# Designing a nanobody against the molybdopterin synthase sulfur carrier subunit

The target is the molybdopterin synthase sulfur carrier subunit from Chloroflexota: MPTLFIPIEMRKLTNGAKSIEVAGITLRDAVSELNGLFPGIQDEIFSGTRIRPGLAAVIDGEQTVEGPRAKLKINSEVHFLKPISGGC

The starting nanobody, numbered sequentially along its chain: QVQLQESGGGLVQAGGSLRLSCAASGTISSDDIYGWYRQAPGKEREFVATINGYRRTGYADSVKGRFTISRDNAKNTVYLQMNSLKPEDTAVYYCAVLLISQGNKRYWGQGTQVTVSS

Computed backbone of the complex, before any changes:
């Protein structure tokens, strides 16, 4: 099962969980599953049909260019990261 | 310990309906989250639906509008109503529970076969 790694700022939504195993076969299905488990987290990841601006989805060490349609392997590790844009 | 028992599977013609049930036993809180998953032969296990303690639901895109998850907290039972069934819905359907009250521990049922004939 793919594993979604939860960034610290979202962990209040996941009951403190640092990671959650999912069975979604695309990033969209995985996030929809995650939102069913922890309502509200989908809006922190997606804006409409796209990954939210200022958030990157990194699948198995590579930032996705397919967005929510990106496919996941059976043991994929997905991280949601905020790229450093400068400032503070 | 948590045990999950699915029932209601079977053979149905395309366009038909089935209702799956999953009875849970053991230490389970009304806040814990239930889900339905499925696995077709030669494919990986796939997310179908979830329902949390406030009865908020999530569905995979492939089943939205056709499947409905519900729960009866008095009976510790979760249901999956499957309408407009298609041959591609053929799979073993698994019930799962995520124990939010117990460190997000997850338990799985044994599965029930659903076969949709054309």
């Amino acid at each position: 099962m793919p594993t979604l790694f939860i960034p610290i700022e979202m962990r209040k939504l996941t009951n403190g969980a640092k990671s959650i195993e999912v069975a979604g076969i695309t990033l969209r299905d995985a996030v929809s599953e995650l939102n069913g488990l922890f309502p509200g987290i989908q809006d922190e990841i997606f804006s409409g049909t796209r990954i939210r601006p200022g958030l990157a989805a990194v699948i198995d060490g590579e930032q996705t260019v397919e967005g929510p349609r990106a496919k996941l392997k059976i043991n994929s590790e997905v991280h949601f990261l905020k790229p450093i844009s400068g400032g503070c | 310990q948590v045990q999950l028992q699915e029932s209601g599977g079977g053979l149905v013609q395309a366009g038909g309906s089935l209702r799956l049930s999953c009875a849970a036993s053991g230490t389970i809180s009304s806040d814990d989250i239930y889900g339905w998953y499925r696995q077709a032969p030669g494919k990986e296990r796939e997310f179908v639906a979830t329902i949390n303690g406030y009865r908020r639901t999530g569905y995979a895109d492939s089943v939205k509008g056709r499947f409905t998850i519900s729960r009866d907290n008095a009976k510790n039972t979760v249901y999956l109503q499957m309408n407009s069934l298609k041959p591609e819905d053929t799979a073993v359907y698994y019930c799962a529970v995520l124990l939010i009250s117990q460190g997000n521990k997850r338990y799985w049922g044994q599965g029930t076969q659903v076969t949709v004939s054309s």

All structures and changes in binding here are computed, not measured.

## CDR2 and CDR3 against the target's helix and loops

What happens when the starting nanobody takes the swaps Y59V and N104G? In CDR2, Y59 makes a backbone hydrogen bond to the target's S32, while N104 in CDR3 brushes the target's T14, N15, A17, I20 and F38. Predicted affinity is lower, and the swaps are dropped. No reliable binding arrangement emerges, though glycine may leave CDR3 too flexible.

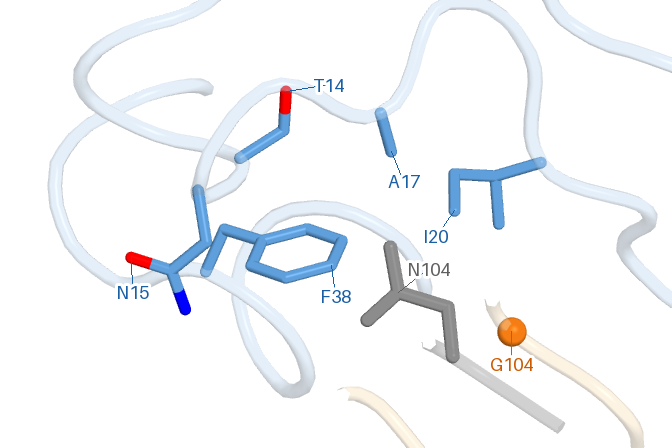
N104G beside target residues T14, N15, A17, I20 and F38, with the old side chain gray, the new one orange and the target blue. In every panel, a dashed line is a polar contact in that particular model; the text counts only contacts that most of the models share.

How do N52Q and L98Y compare? N52 in CDR2 grazes the target's G36 and P39, and L98 in CDR3 rests on its L37 and F38. This design scores about level with the start, which stays the best design so far. Q52 still skims P39, and Y98 packs against L37 but no longer F38, suggesting some latitude at both positions.

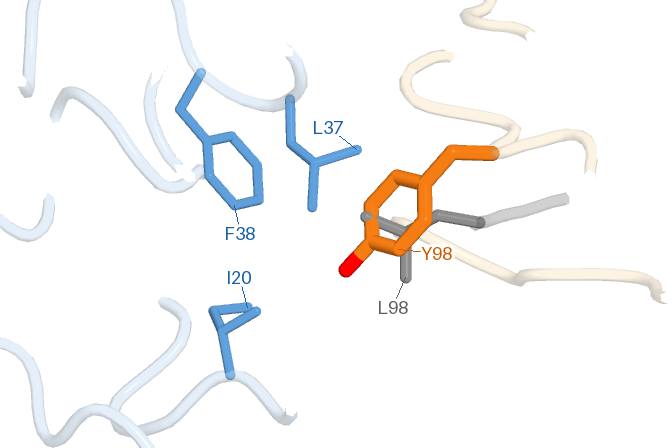
L98Y with the target's I20, L37 and F38.

What about Y59R with N104Q? These replace the tyrosine whose backbone bonds to the target's S32 and the asparagine near its T14 and N15. The calculation disfavors the pair, so the start is kept. The new contacts are uncertain. Glutamine retains the amide but holds it one carbon farther out, which may suit this loop poorly.

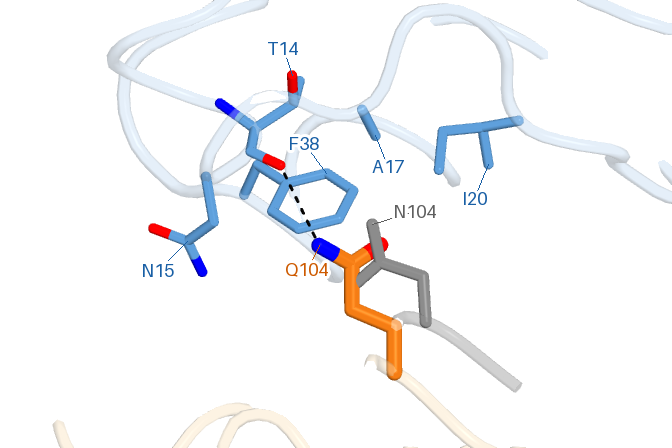
N104Q near the target's T14, N15, A17, I20 and F38.

## CDR3 at the target's strand, CDR2 at its helix

Where do N52M and R106K lead? N52 lightly contacts the target's G36 and P39, and R106 in CDR3 hydrogen-bonds to the backbone of E21, in a target strand. The result is a large predicted loss, and neither swap is kept. The nanobody finds no convincing placement. Lysine preserves the charge, but may lack the reach and bonding geometry of arginine's flat guanidinium group.

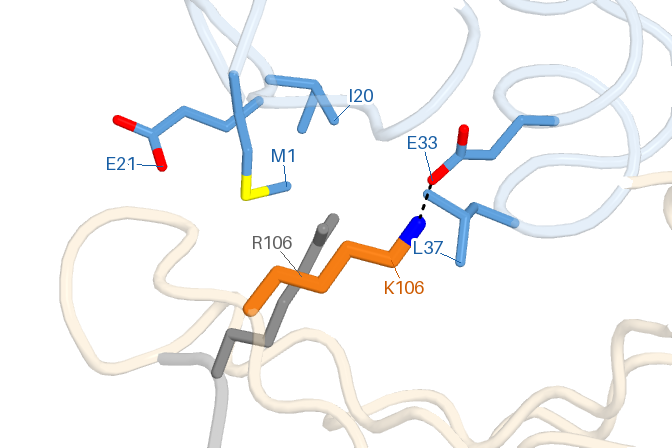
R106K among target residues M1, I20, E21, E33 and L37.

And if the same positions become aromatic, with N52W and R106F? Again the swaps replace a light touch on the target's G36 and P39 and a bond to its E21 backbone. This design scores far below the start and is set aside. Its contacts cannot be trusted, but phenylalanine has no side-chain donor for E21, and tryptophan may crowd the end of the helix.

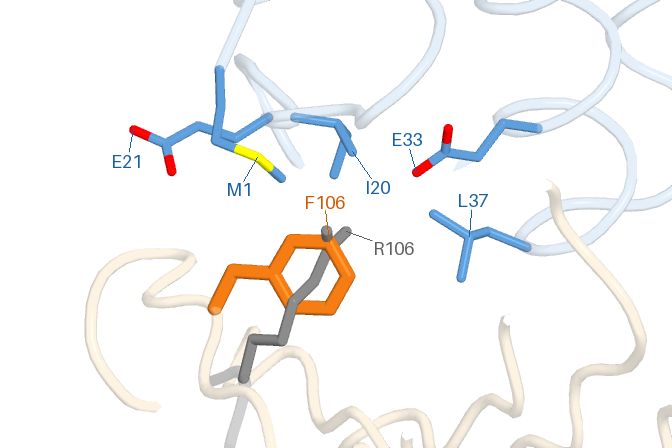
R106F with the target's M1, I20, E21, E33 and L37.

What do T50K and Y59F do in CDR2? T50 sits against G36 and L37 of the target's helix, and the backbone of Y59 bonds to S32 a turn earlier. The modelled interface deteriorates sharply, so the start stands. No dependable complex is predicted. Since phenylalanine differs from tyrosine by just a hydroxyl, the long, charged lysine is the likelier, though unproven, cause.

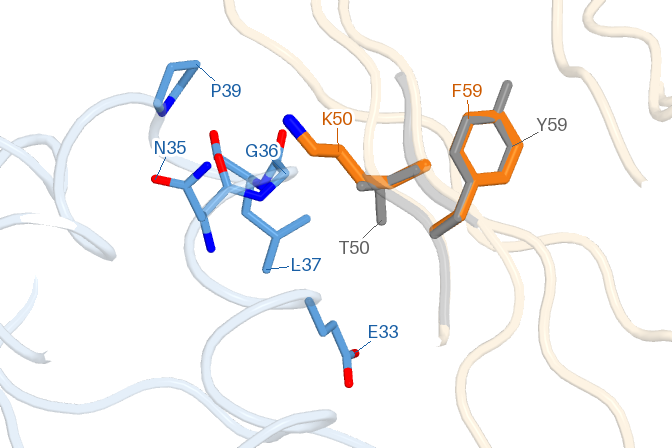
T50K and Y59F laid onto the earlier design's pose, by the target's E33, N35, G36, L37 and P39.

How does CDR3 respond to L98Y with I100S? L98 leans on the target's L37 and F38, while I100 packs against F38 and makes a backbone hydrogen bond to N15. Predicted affinity is much lower, and the pair is discarded. The binding position becomes unclear. L98Y was tolerated alongside N52Q, so suspicion falls on the small, polar serine, perhaps because both positions now give up nonpolar contact with F38.

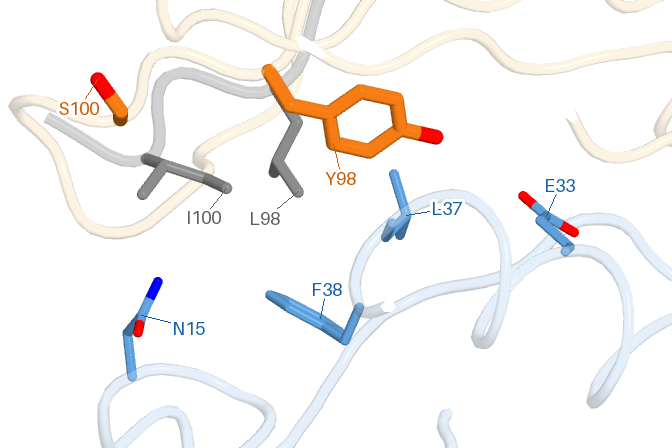
L98Y and I100S beside the target's N15, E33, L37 and F38.

What comes of L98V and R106Y? The leucine covers the target's L37 and F38, and the arginine reaches its E21 backbone. The calculation strongly disfavors this design, leaving the start in place. It yields no credible docking. Valine may be too short for the hydrophobic patch, and tyrosine's hydroxyl may be a poor substitute for arginine's donors.

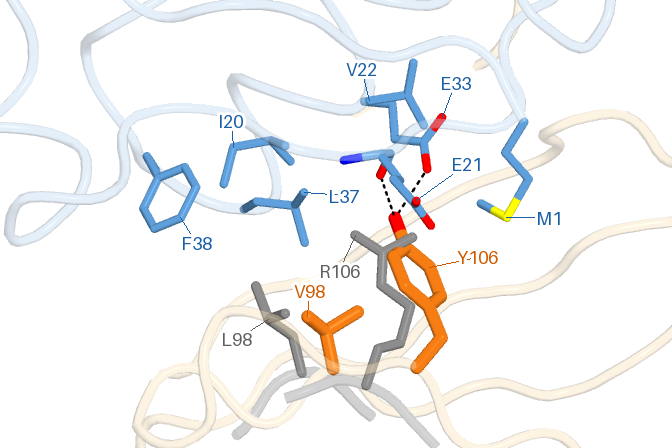
R106Y and L98V with target residues M1, I20, E21, V22, E33, L37 and F38.

How do T50D and Y59H fare? Both old residues meet the target's helix, T50 at G36 and L37 and Y59, through its backbone, at S32. They bring a predicted loss and are not carried forward. The geometry is unresolved, but aspartate would put a negative charge beside the target's nonpolar L37 and near its acidic E33.

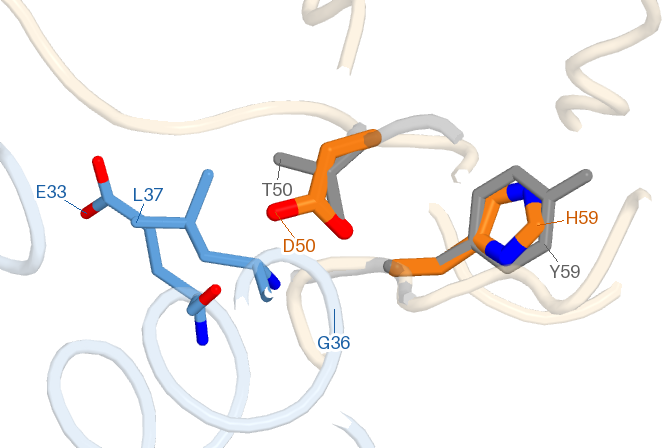
T50D and Y59H near the target's E33, G36 and L37.

What follows from T50R with R106I? T50 packs against the target's G36 and L37, and R106 donates a hydrogen bond to its E21 backbone. The design scores well below the start, which remains the best design so far. No trustworthy arrangement is found. Arginine may be too large for the threonine's place, while isoleucine's side chain cannot bond to the strand.

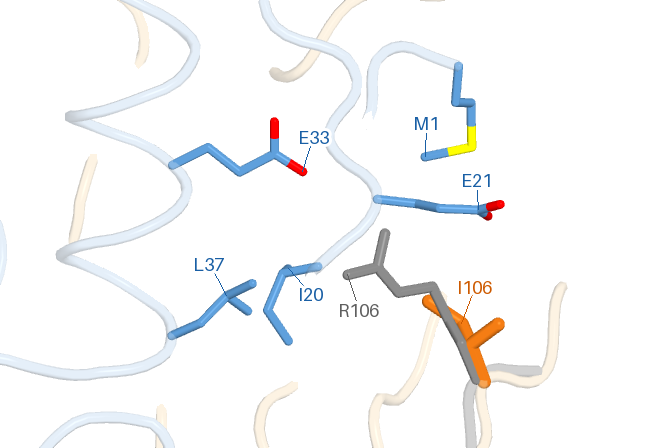
R106I laid onto the earlier design's pose, among the target's M1, I20, E21, E33 and L37.

## Around the target's N15, L37 and F38

What is the effect of G58R and N104Y? G58 in CDR2 only grazes the target's G36, and N104 lies loosely against T14, N15, A17, I20 and F38. Predicted affinity is far lower, and both swaps are abandoned. The complex is poorly defined. Each swap adds considerable bulk where a small residue already reaches the target, so crowding is plausible.

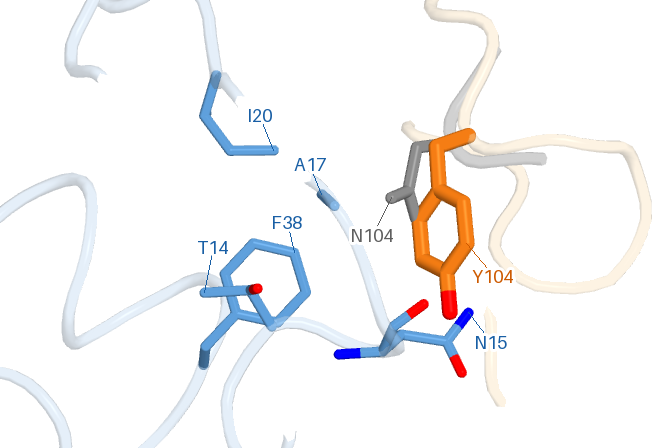
N104Y laid onto the earlier design's pose, by the target's T14, N15, A17, I20 and F38.

What about L98M together with I100L? L98 contacts the target's L37 and F38, and I100 combines packing on F38 with a backbone bond to N15. The modelled interface improves, making this the best design so far, and both swaps carry forward. M98 meets both L37 and F38, while L100 keeps the N15 bond but no longer packs against F38. The nanobody's unchanged N104 now rests on F38 and hydrogen-bonds to N15 and the T14 backbone. The reshaped hydrophobic side chains may let CDR3 settle closer, though their contributions cannot be separated.

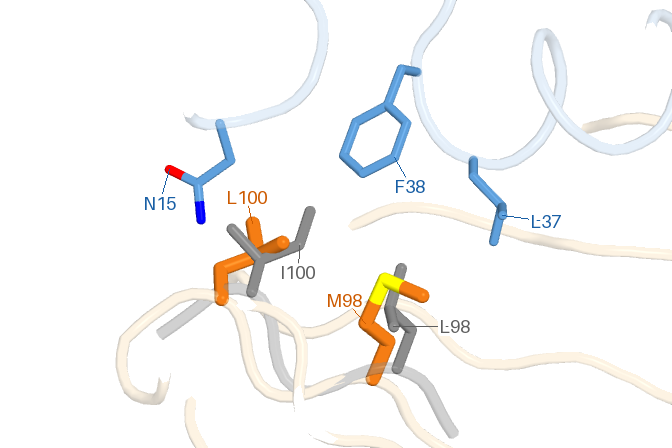
I100L and L98M with the target's N15, L37 and F38.

What happens when that design takes Y34F and N104G? Y34 in CDR1 has no lasting contact with the target, whereas N104 bonds to its T14 and N15 and lies against F38. A large predicted loss follows, and the swaps are dropped. The nanobody has no well-defined placement. Glycine removes the amide that probably fastens CDR3 to the target's loop, although Y34F could also matter indirectly.

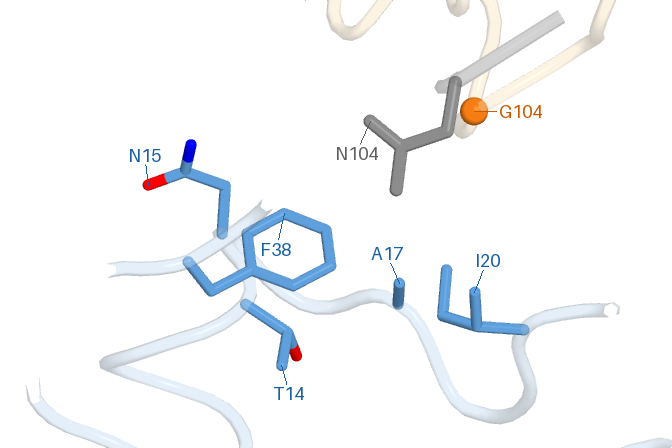
N104G beside the target's T14, N15, A17, I20 and F38.

How do I33F and N104S compare? I33 in CDR1 packs against the target's L37, and N104 links T14, N15 and F38. The pair scores far below the best design so far and is not kept. New contacts cannot be assigned. Serine can form hydrogen bonds but may be too short to replace asparagine, and phenylalanine may not fit the space beside L37.

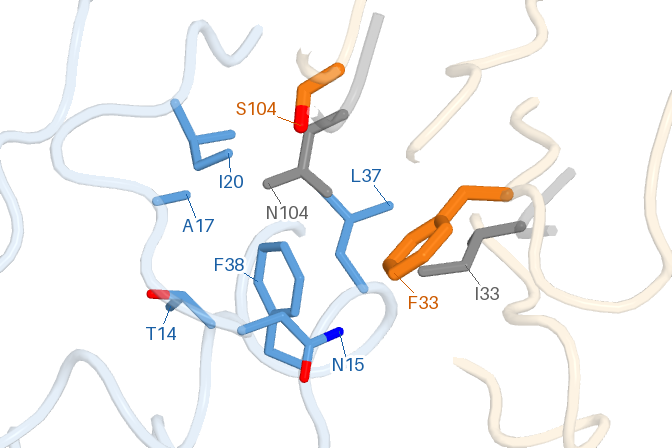
N104S and I33F with target residues T14, N15, A17, I20, L37 and F38.

Where do the neighboring swaps N104A and K105E lead? N104 holds the target's T14, N15 and F38, while K105 makes no consistent contact. This design is heavily disfavored by the calculation and is discarded. No reliable complex emerges. Alanine lacks the amide, again pointing to position 104, but the charge reversal may also hurt near the target's acidic E21 and E33.

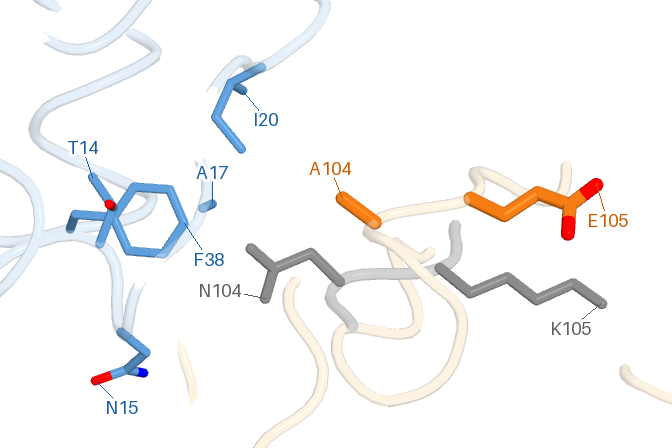
N104A and K105E near the target's T14, N15, A17, I20 and F38.

## The target's helix from S32 toward P39

What do G58A and Y59L do? G58 skims the target's G36, and Y59 makes its backbone bond to S32. Predicted affinity is higher, so this becomes the best design so far and both swaps stay. A58 lightly touches S32 and G36, and L59 only brushes S32, without the hydrogen bond. The nanobody's F47 also stops packing against S32, as does its T50 against G36. These contacts do not explain the gain, though alanine might stiffen this stretch of CDR2.

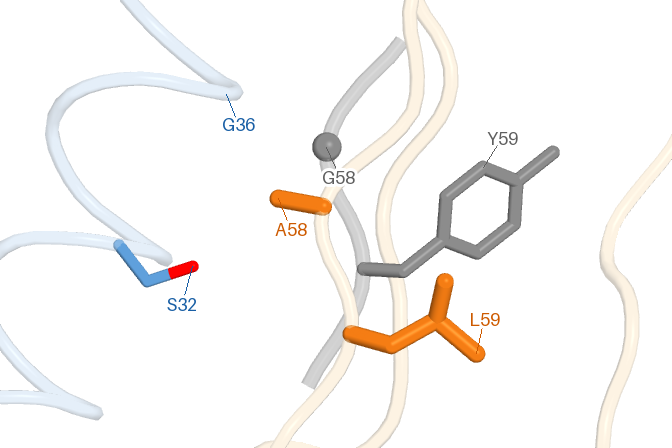
Y59L and G58A beside the target's S32 and G36.

How does that design respond to T50Y and G103R? T50 now just grazes the target's G36 and L37, and G103 in CDR3 has no steady partner. The modelled interface deteriorates greatly, and the swaps are left behind. The binding arrangement is uncertain. Tyrosine may be too bulky against the helix, and replacing glycine could distort the turn leading into the nanobody's N104.

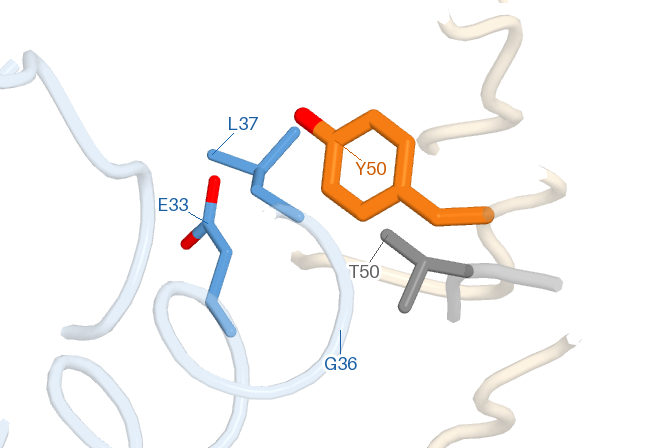
T50Y with the target's E33, G36 and L37.

What comes of I33W with T50L? Both old residues face the target's L37, I33 packing firmly and T50 touching it and G36 lightly. Predicted affinity is much lower, so the best design so far is unchanged. No convincing placement results. Both new residues are hydrophobic but larger, suggesting that space around L37 is limited.

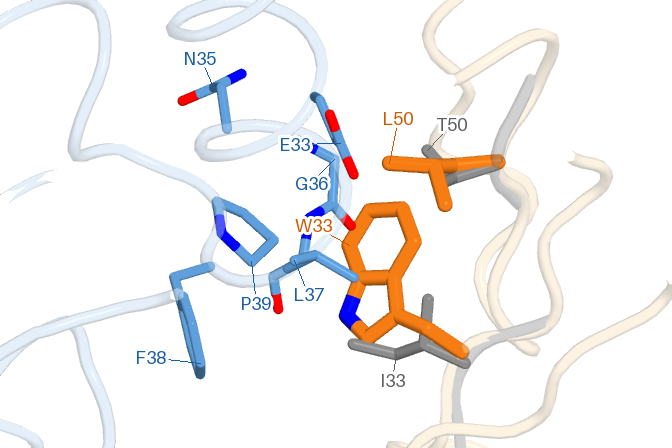
I33W and T50L laid onto the earlier design's pose, near the target's E33, N35, G36, L37, F38 and P39.

And what about N52R with R56H? In CDR2, N52 brushes the target's G36 and P39, and R56 brushes its N35 and P39. The pair gives a predicted gain, and both swaps are kept. R52 hydrogen-bonds to the L37 backbone, H56 to the N35 backbone, and both pack against P39, with H56 also covering G36. The end of a helix typically exposes carbonyl oxygens, which probably suits these donors, although neither swap is tested alone.

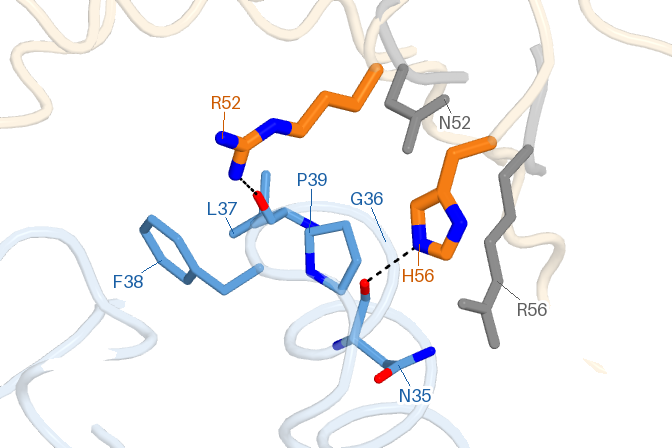
N52R and R56H with the target's N35, G36, L37, F38 and P39.

## The complete interface

The best design overall combines N52R, R56H, G58A, Y59L, L98M and I100L. It scores far above the start, and its interface is predicted with confidence.

Its sequence is: QVQLQESGGGLVQAGGSLRLSCAASGTISSDDIYGWYRQAPGKEREFVATIRGYRHTALADSVKGRFTISRDNAKNTVYLQMNSLKPEDTAVYYCAVMLLSQGNKRYWGQGTQVTVSS

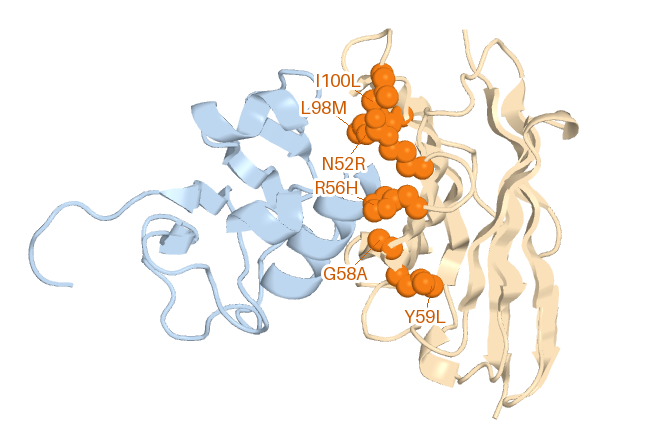
The final complex, with the target pale blue, the nanobody pale orange and side chains that differ from the start as orange spheres.

What does this target want from a binder? The predictions favor hydrogen bonds to its exposed backbone, arranged around a hydrophobic patch at its L37 and F38. On the nanobody, that means R52 and H56 at the helix end, N104 at the target's T14 and N15, and R106 at its E21. Every design replacing N104 or R106 scores lower, even with similar side chains, though always alongside a second swap. The nanobody's I33 and M98 supply moderately sized nonpolar side chains for the target's L37, and L100 holds N15 through its backbone. A58 and L59 are favored as a pair, for unclear reasons.

The framework, untested here, also carries the modelled interface. The nanobody's Y37 and F47 pack and hydrogen-bond at the target's A23 and E33, while its E44, E46 and W108 rest on I74, I25 and M1 respectively. Its D61 forms a salt bridge with the target's R28, despite lying near the like-charged D29.

The predictions argue against large or charged replacements for the nanobody's T50, aromatic rings at 33, arginine at 58, and shorter side chains at 98 or 100. Since all swaps come in pairs, these cautions are inferences, best supported at positions 50, 104 and 106.